The target is the FeS assembly SUF system protein of Limosilactobacillus pontis.

Target sequence: MNEVRQDGQIVDQIIKALQGVVDPELGIDLVNLGLIYGIDMTIDGTVTVTMTLTTMGCPITDVLRQMIETAIRKVNGVCRVRVDVVWEPAWTPARMSRLAKITLGYHG

Starting nanobody, numbered sequentially along the chain: QVQLQESGGGLVQAGGSLRLSCAASGNIFSNVPMGWYRQAPGKEREFVAAIYGGGRTYYADSVKGRFTISRDNAKNTVYLQMNSLKPEDTAVYYCASDILGYWGQGTQVTVSS

In silico complex, binder last:
């Protein structure tokens, strides 16, 4: 694959951008809630975010998709954003970051 | 690369106050969740407080009502205001962006009776 040159740095910037997209009830971002399953970028600047939804989190809406697209488009090198919602593997609280688990009081 | 530097630690008598600062170098601090952790000698590092991108804050039960996390995105700085300090608050305090893997070097807080 020939798209590896800046993928690590751009993906890190995308993850940082997604940390600004928060669940309005919890005030915790999609990354810490463990809702982001994957981020892929092609050489032409197309970013695909693979994510899921949870009964704990904000249900998917056009507003949420727009917030994600807006946040990721601010990253240099991003031209197009796709959001793919998947239901497998099913989300569980174990997917949350250590910080999110601590702040929400989950132990396992 | 982002580097985090804590300051504001020191020696204080029980019942006193300190304000810790965590300055970030680099241009990625805005809206990134930040946390404070502490580690006392011989104990595991424990969570103290967190602030998320939208401004929501969370606290460990042991510090609720006494500690306040805040931040100033314009200065790339996160604060921990610590009031009503107790000897059991004695620890090295670290700031971190846990997901991004950035940790400060820590600042010592010592609370004497």
């Amino acid at each position: 694959m020939n798209e590896v040159r800046q993928d690590g740095q751009i993906v890190d910037q995308i993850i940082k951008a997604l940390q600004g997209v928060v669940d309005p009830e919890l005030g915790i971002d999609l990354v810490n809630l463990g809702l982001i399953y994957g981020i892929d970028m092609t050489i032409d600047g197309t970013v695909t975010v693979t994510m899921t939804l949870t009964t704990m989190g904000c249900p998917i809406t056009d507003v949420l998709r727009q917030m994600i697209e807006t946040a990721i488009r601010k990253v240099n090198g991003v031209c197009r954003v796709r959001v793919d919602v998947v239901w497998e593997p099913a989300w569980t609280p174990a997917r949350m970051s250590r910080l999110a688990k601590i702040t929400l009081g989950y132990h396992g | 690369q982002v580097q985090l530097q804590e300051s504001g630690g020191g020696l204080v008598q029980a019942g006193g106050s300190l304000r810790l600062s965590c300055a970030a170098s680099g241009n990625i601090f805005s809206n990134v969740p930040m946390g404070w952790y502490r580690q006392a000698p011989g104990k595991e590092r424990e969570f103290v407080a967190a602030i998320y991108g939208g401004g929501r804050t969370y606290y460990a039960d042991s510090v609720k009502g006494r500690f306040t996390i805040s931040r100033d995105n314009a200065k790339n700085t996160v604060y921990l205001q610590m009031n009503s300090l107790k000897p059991e608050d004695t620890a090295v305090y670290y700031c971190a962006s846990d997901i991004l893997g950035y940790w400060g070097q820590g600042t010592q807080v010592t609370v004497s009776s």

Every structure and binding effect here is predicted by computation, and none is measured in a laboratory.

## Position 28

The binder's Ile28, in CDR1, only grazes target Lys16. Does threonine in its place compromise recognition of the target?

Yes, predicted recognition suffers badly, and no reliable pose emerges. So faint a contact does not explain so large a loss.

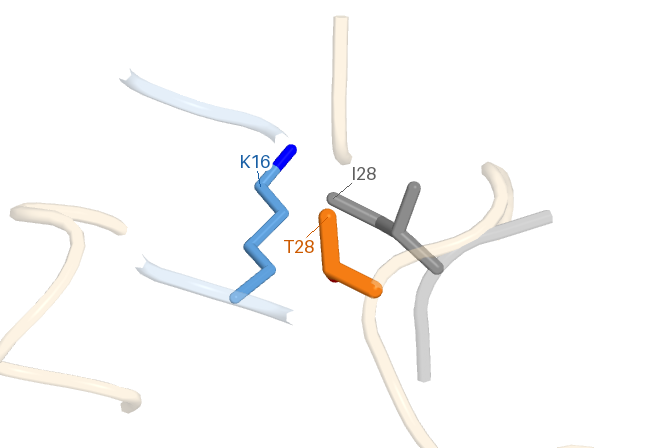
Threonine (orange) in place of Ile28 (gray), overlaid on the earlier pose beside target Lys16 (blue). In every panel, a dashed line is a polar contact in that particular model; only those that persist from model to model count as bonds in the text.

## Position 54

Gly54, in CDR2, lies just within reach of target Val22. How would tyrosine in its place change the interaction?

It would weaken it greatly, by prediction, leaving the pose uncertain. The ring may crowd the target's loop, or CDR2 may need glycine's flexibility.

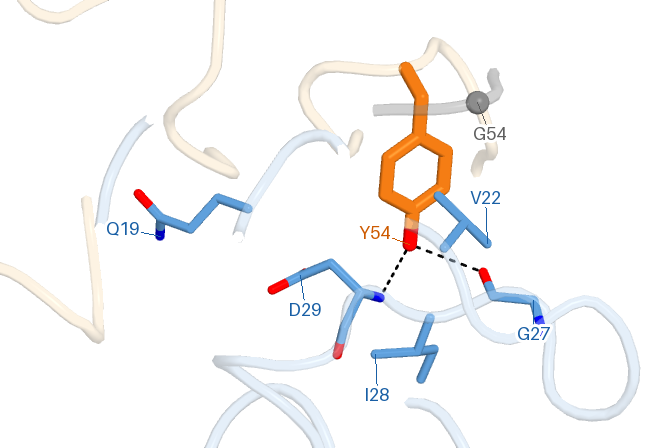
Tyrosine in place of Gly54, near target Val22, Gly27 and Ile28.

## Position 56

CDR2's Arg56 hydrogen-bonds to the backbone of target Glu25 and Leu26 and rests on Gly27. Could asparagine in its place boost affinity?

No, it is expected to reduce binding, and no convincing pose appears. Asparagine is probably too short to reach that backbone.

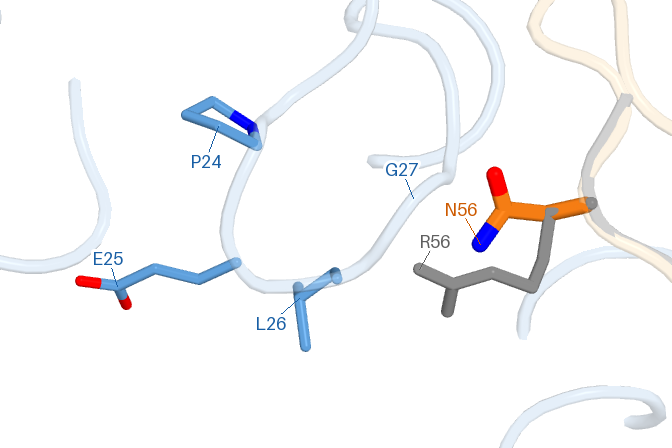
Asparagine in place of Arg56, with target Glu25, Leu26 and Gly27.

## Positions 31 and 100

This mutant has tyrosine in place of both Asn31, which meets target Gly20 from CDR1, and Leu100, which meets target Lys16 from CDR3. How would you characterise the impact on the bound state?

The modelled bound state is severely destabilised, with no dependable pose. The rings may be too bulky against this target helix, though we cannot blame either individually.

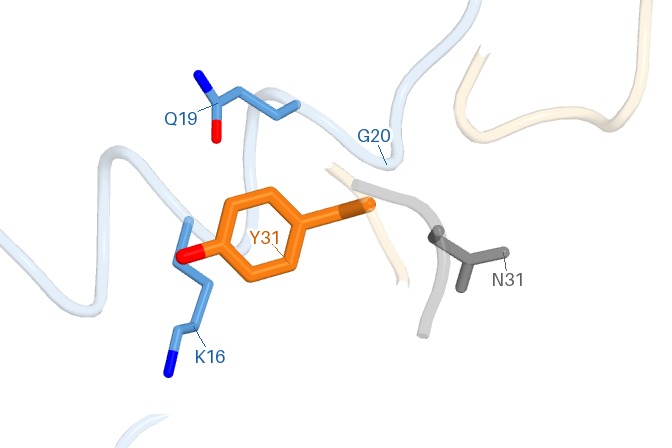
Tyrosine in place of Asn31, near target Lys16, Gln19 and Gly20.

## Position 33

Pro33, in CDR1, leans on target Gln19. Should we worry that glycine in its place might wreck binding?

No, it is predicted to enhance it, and this mutant becomes the reference. Gly33 makes a backbone hydrogen bond to Gln19, plausibly because it has the amide hydrogen that proline lacks. Elsewhere, binder Tyr52 gains a hydrogen bond to the target's Leu99 backbone, while binder Phe47 loses touch with target Thr103.

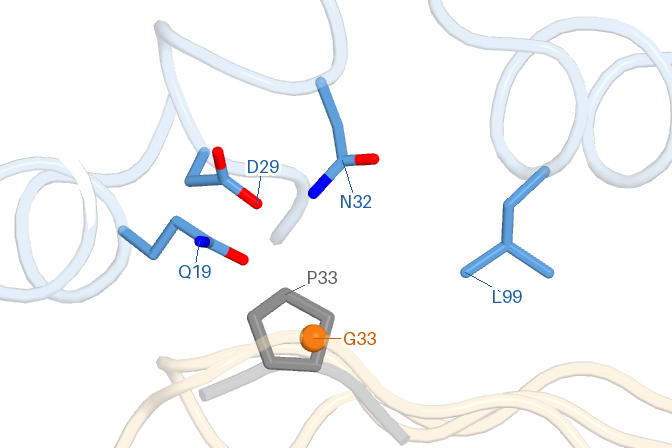
Glycine in place of Pro33, with target Gln19, Asp29 and Asn32.

## Position 52

CDR2's Tyr52 nestles among target Ile28, Asn32, Leu99 and Thr103, hydrogen-bonding to Thr103 and the Leu99 backbone. Where does a mutant with phenylalanine in its place stand?

Far behind the reference in predicted binding, and without a trustworthy pose. Phenylalanine keeps the ring but lacks the hydroxyl, which suggests that those hydrogen bonds matter.

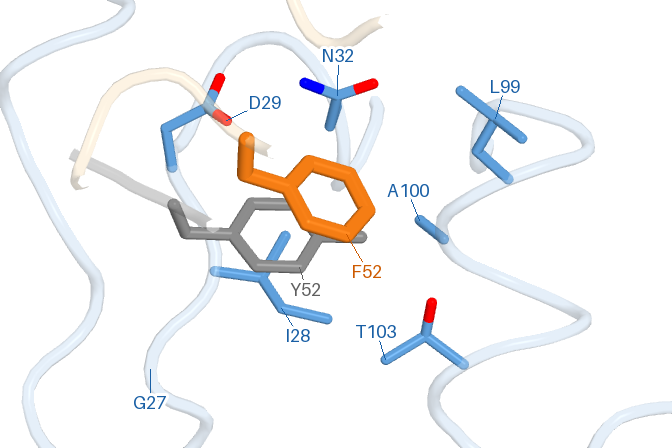
Phenylalanine in place of Tyr52, among target Ile28, Asn32, Leu99 and Thr103.

## Position 99

The binder's Ile99, in CDR3, sits against target Gln19, Val31, Asn32 and Ser97. Does glutamate in its place compromise recognition?

Yes, computed recognition falls sharply, and the pose is unresolved. Burying a charge against Val31 is probably costly where a hydrocarbon side chain fitted.

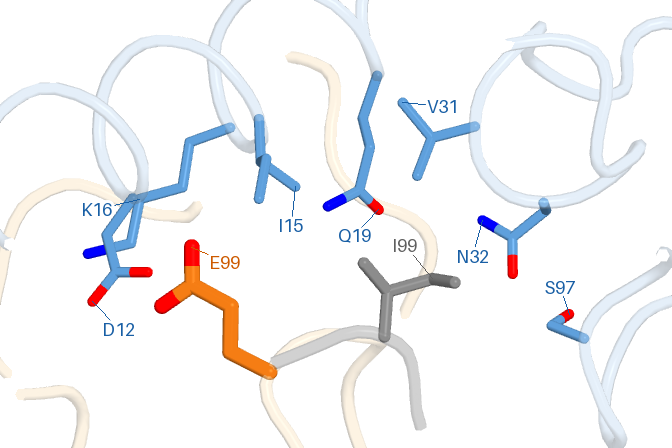
Glutamate in place of Ile99, overlaid on the earlier pose near target Gln19, Val31, Asn32 and Ser97.

## Positions 52 and 58

Now take phenylalanine in place of Tyr52 together with asparagine in place of Tyr58. Tyr52 has the contacts we just met, while Tyr58, also in CDR2, hydrogen-bonds to the target's Leu26 backbone and covers its Ile28 and Thr103. How would the pair change the interaction?

It would weaken it, the prediction says. Phe52 keeps the packing and adds target Ala100, but makes no hydrogen bonds, and Asn58 touches only Thr103. New contacts from binder Tyr37 to target Leu99 and binder Arg56 to Thr103 apparently cannot compensate. Why the pair suffers less than Phe52 alone is unclear.

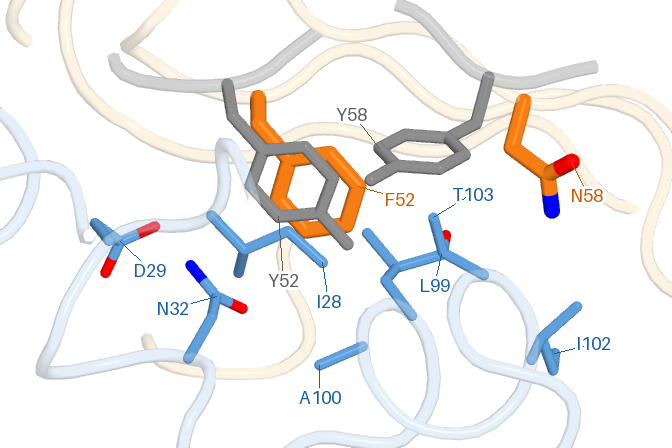
Phenylalanine in place of Tyr52 and asparagine in place of Tyr58, with target Ile28, Leu99 and Thr103.

## Position 50

Ala50, in CDR2, touches target Leu99. Could valine in its place boost affinity?

No, predicted binding drops steeply, and no pose is convincing. Valine suits leucine chemically, so the likely problem is a lack of room for its branched side chain.

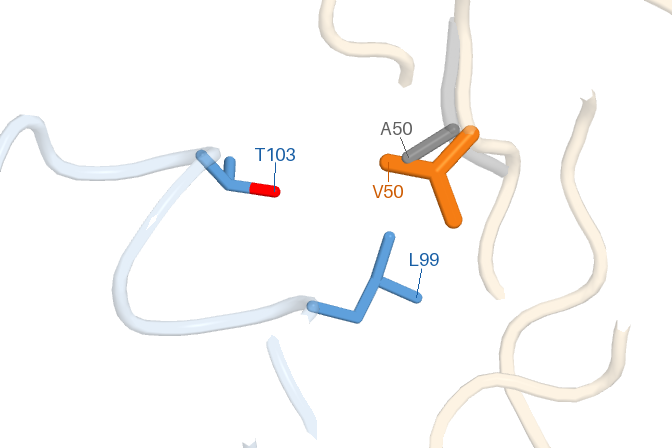
Valine in place of Ala50, overlaid on the earlier pose beside target Leu99 and Thr103.

## Position 33 again

The reference's Gly33 holds target Gln19 through a backbone hydrogen bond. What impact does threonine in its place have on the bound state?

The modelled bound state is about as stable as before, and we keep the reference. Thr33 retains that bond and adds others to target Asp29 and Asn32, while binder Tyr52 gains one to the target's Ala100 backbone. However, binder Tyr58 shifts from target Leu26 and Ile28 to Ile102, and binder Asp98 stops packing against target Arg98. Gains and losses seem to cancel.

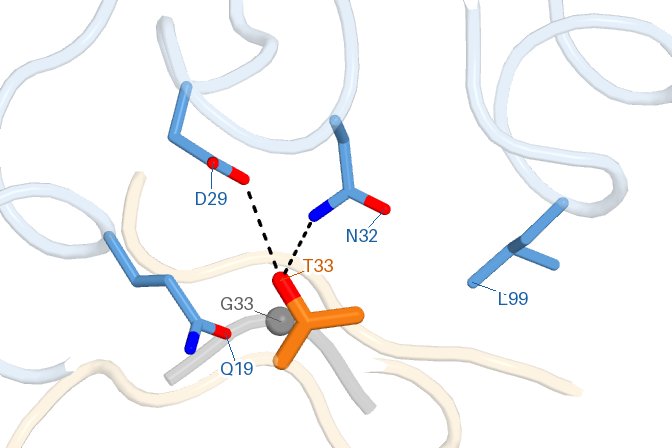
Threonine in place of Gly33, with target Gln19, Asp29 and Asn32.

## Position 56 again

Arg56 still reaches the backbone of target Glu25 and Leu26, and lies on Gly27. Should we worry about tyrosine in its place?

Yes, binding is predicted to worsen. Tyr56 rests on target Thr103 instead, and binder Tyr58 again trades target Leu26 and Ile28 for Ile102. Binder Asn27 and Tyr52 gain hydrogen bonds to target Lys16 and Ala100, respectively. As with asparagine, the likely cost is losing arginine's long reach to the loop backbone.

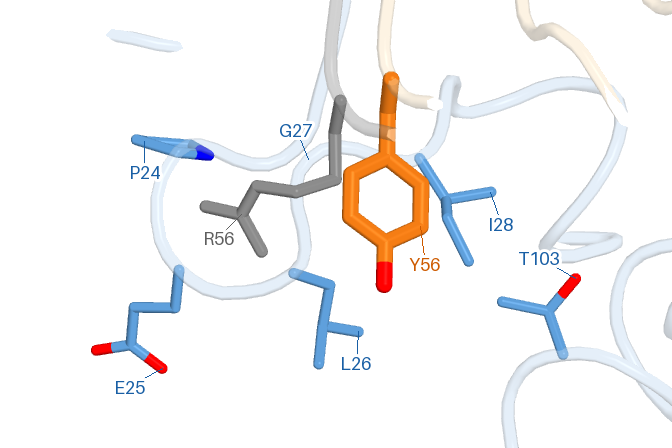
Tyrosine in place of Arg56, with target Glu25, Leu26, Gly27 and Thr103.

## Position 31

The binder's Asn31 lies against target Gly20. Where does a mutant with isoleucine in its place stand?

Far behind the reference in computed binding, with its placement uncertain. Glycine leaves the helix backbone exposed, which may suit a compact polar neighbour better than a branched hydrophobic one.

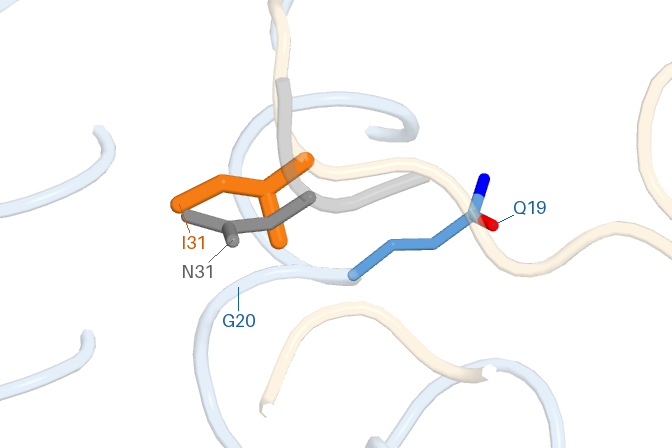
Isoleucine in place of Asn31, beside target Gln19 and Gly20.

## Positions 28 and 29

In CDR1, Ile28 now rests on target Lys16, and Phe29 only brushes it. Does threonine in place of Ile28, with leucine in place of Phe29, compromise recognition?

No, predicted recognition improves, and this mutant, which retains Gly33, becomes the reference. Thr28 hardly meets Lys16 and Leu29 has no lasting target contact, but binder Asn27 gains a hydrogen bond to Lys16. Perhaps the loop settles differently. Thr28 alone did poorly, but that was with Pro33 present, so we cannot assign the credit to either mutation.

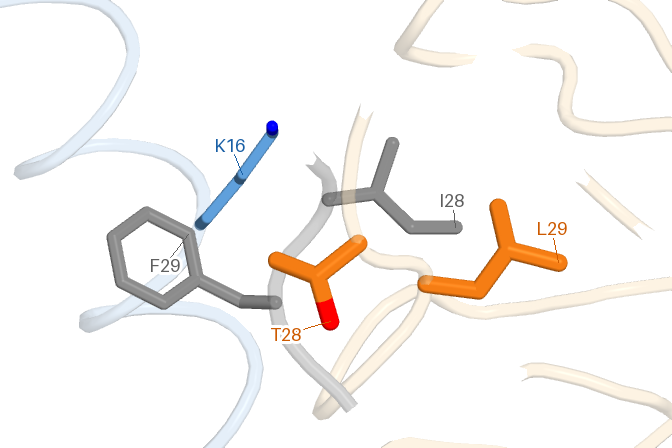
Threonine in place of Ile28 and leucine in place of Phe29 near target Lys16, with the old binder overlaid on the new pose.

## Positions 52 and 58 again

Tyr52 still hydrogen-bonds to target Leu99 and Thr103, and Tyr58 to target Leu26, with both touching target Ile28. How would leucine in place of Tyr52, plus asparagine in place of Tyr58, change the interaction?

It would weaken it drastically in the model, leaving no credible pose. Removing both rings probably sacrifices broad packing as well as the hydrogen bonds.

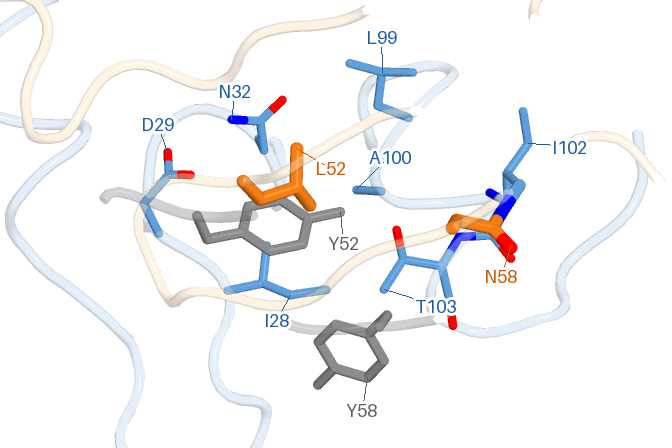
Leucine in place of Tyr52 and asparagine in place of Tyr58, with target Ile28, Asn32, Leu99 and Thr103.

## Position 99 again

The binder's Ile99 now touches target Val31, Asn32 and Ser97. Could tyrosine in its place boost affinity?

No, binding is expected to fall a long way. Tyr99 keeps Val31 and reaches target Ile15, but loses Asn32 and Ser97. Taken with glutamate, this suggests a site that needs both isoleucine's compact shape and its nonpolar character.

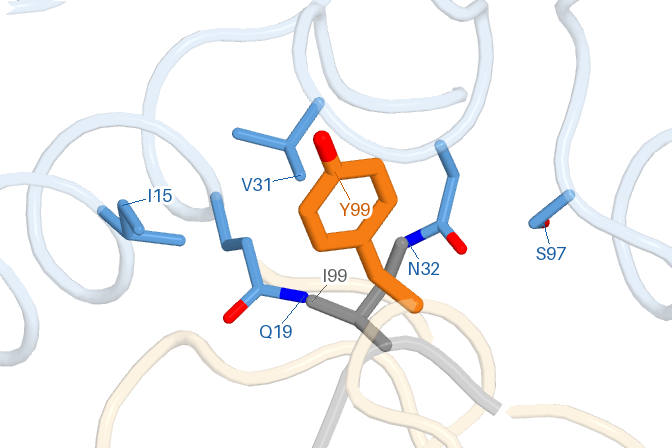
Tyrosine in place of Ile99, with target Ile15, Val31, Asn32 and Ser97.

## Another side chain at 33

Gly33 still makes its backbone hydrogen bond to target Gln19. How would you characterise the impact of alanine in its place?

The bound state is predicted to be stabilised, and this mutant becomes the reference. Ala33 keeps the bond, while binder Tyr52 loses its own to the target's Leu99 backbone, so the contacts do not explain the gain. A methyl group may steady the loop without disturbing its neighbours as threonine appeared to.

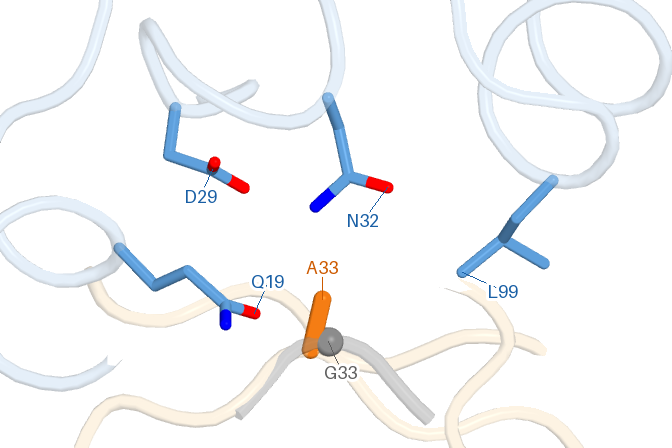
Alanine in place of Gly33, with target Gln19, Asp29 and Asn32.

## Position 98

CDR3's Asp98, which began in a salt bridge with target Arg98, now hydrogen-bonds to the target's Leu99 backbone. Should we worry about methionine in its place?

Yes, predicted binding is much worse, and no firm pose is found. Methionine probably cannot replace the carboxylate as a hydrogen-bond acceptor, and it offers no negative charge beside the arginine.

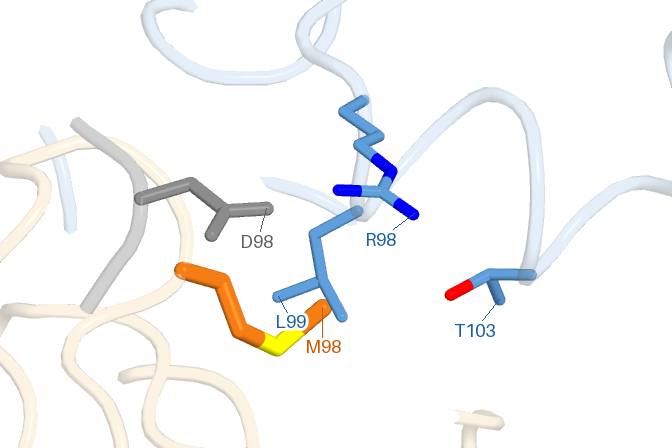
Methionine in place of Asp98, overlaid on the earlier pose near target Arg98 and Leu99.

## What this target wants

The best design has threonine in place of Ile28, leucine in place of Phe29 and alanine in place of Pro33. Its interface is confidently modelled, and its predicted binding is far better than the starting nanobody's.

Final sequence: QVQLQESGGGLVQAGGSLRLSCAASGNTLSNVAMGWYRQAPGKEREFVAAIYGGGRTYYADSVKGRFTISRDNAKNTVYLQMNSLKPEDTAVYYCASDILGYWGQGTQVTVSS

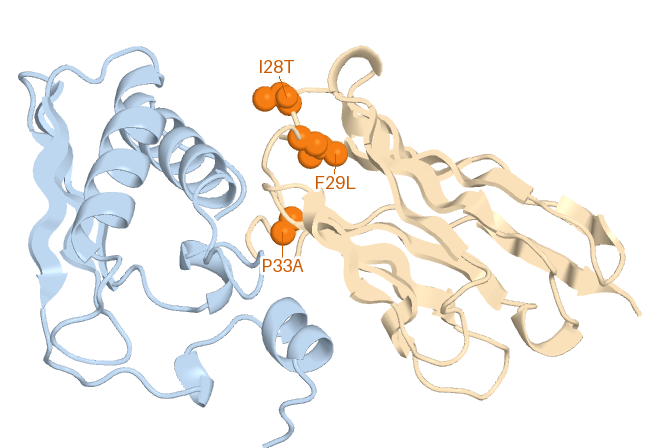
The final complex, with the target pale blue, the binder pale orange and the changed side chains as orange spheres.

In CDR1, the predictions favor a small residue at 33, preferably alanine, whose backbone can hydrogen-bond to target Gln19. They also favor Asn31 against target Gly20, and Thr28 and Leu29 as a pair, with Asn27 bonding to target Lys16.

In CDR2, they favor tyrosines at 52 and 58, whose rings cover target Ile28 and Thr103 and which hydrogen-bond to Thr103 and the Leu26 backbone, respectively. Positions 50 and 54 do best kept small. Arginine is preferred at 56, although it finally retains only its contact with target Gly27.

In CDR3, they favor Asp98 as a polar partner for the target's Leu99 backbone, and compact, nonpolar Ile99 against target Val31. Binder Val32 and Leu100 rest on target Lys16, and framework Phe47 on target Leu99 and Ile102, though none is tested alone.

The predictions argue against proline at 33, added bulk at 31, 50 or 54, a charge or a large ring at 99, and loss of the polar groups at 52, 56 or 98.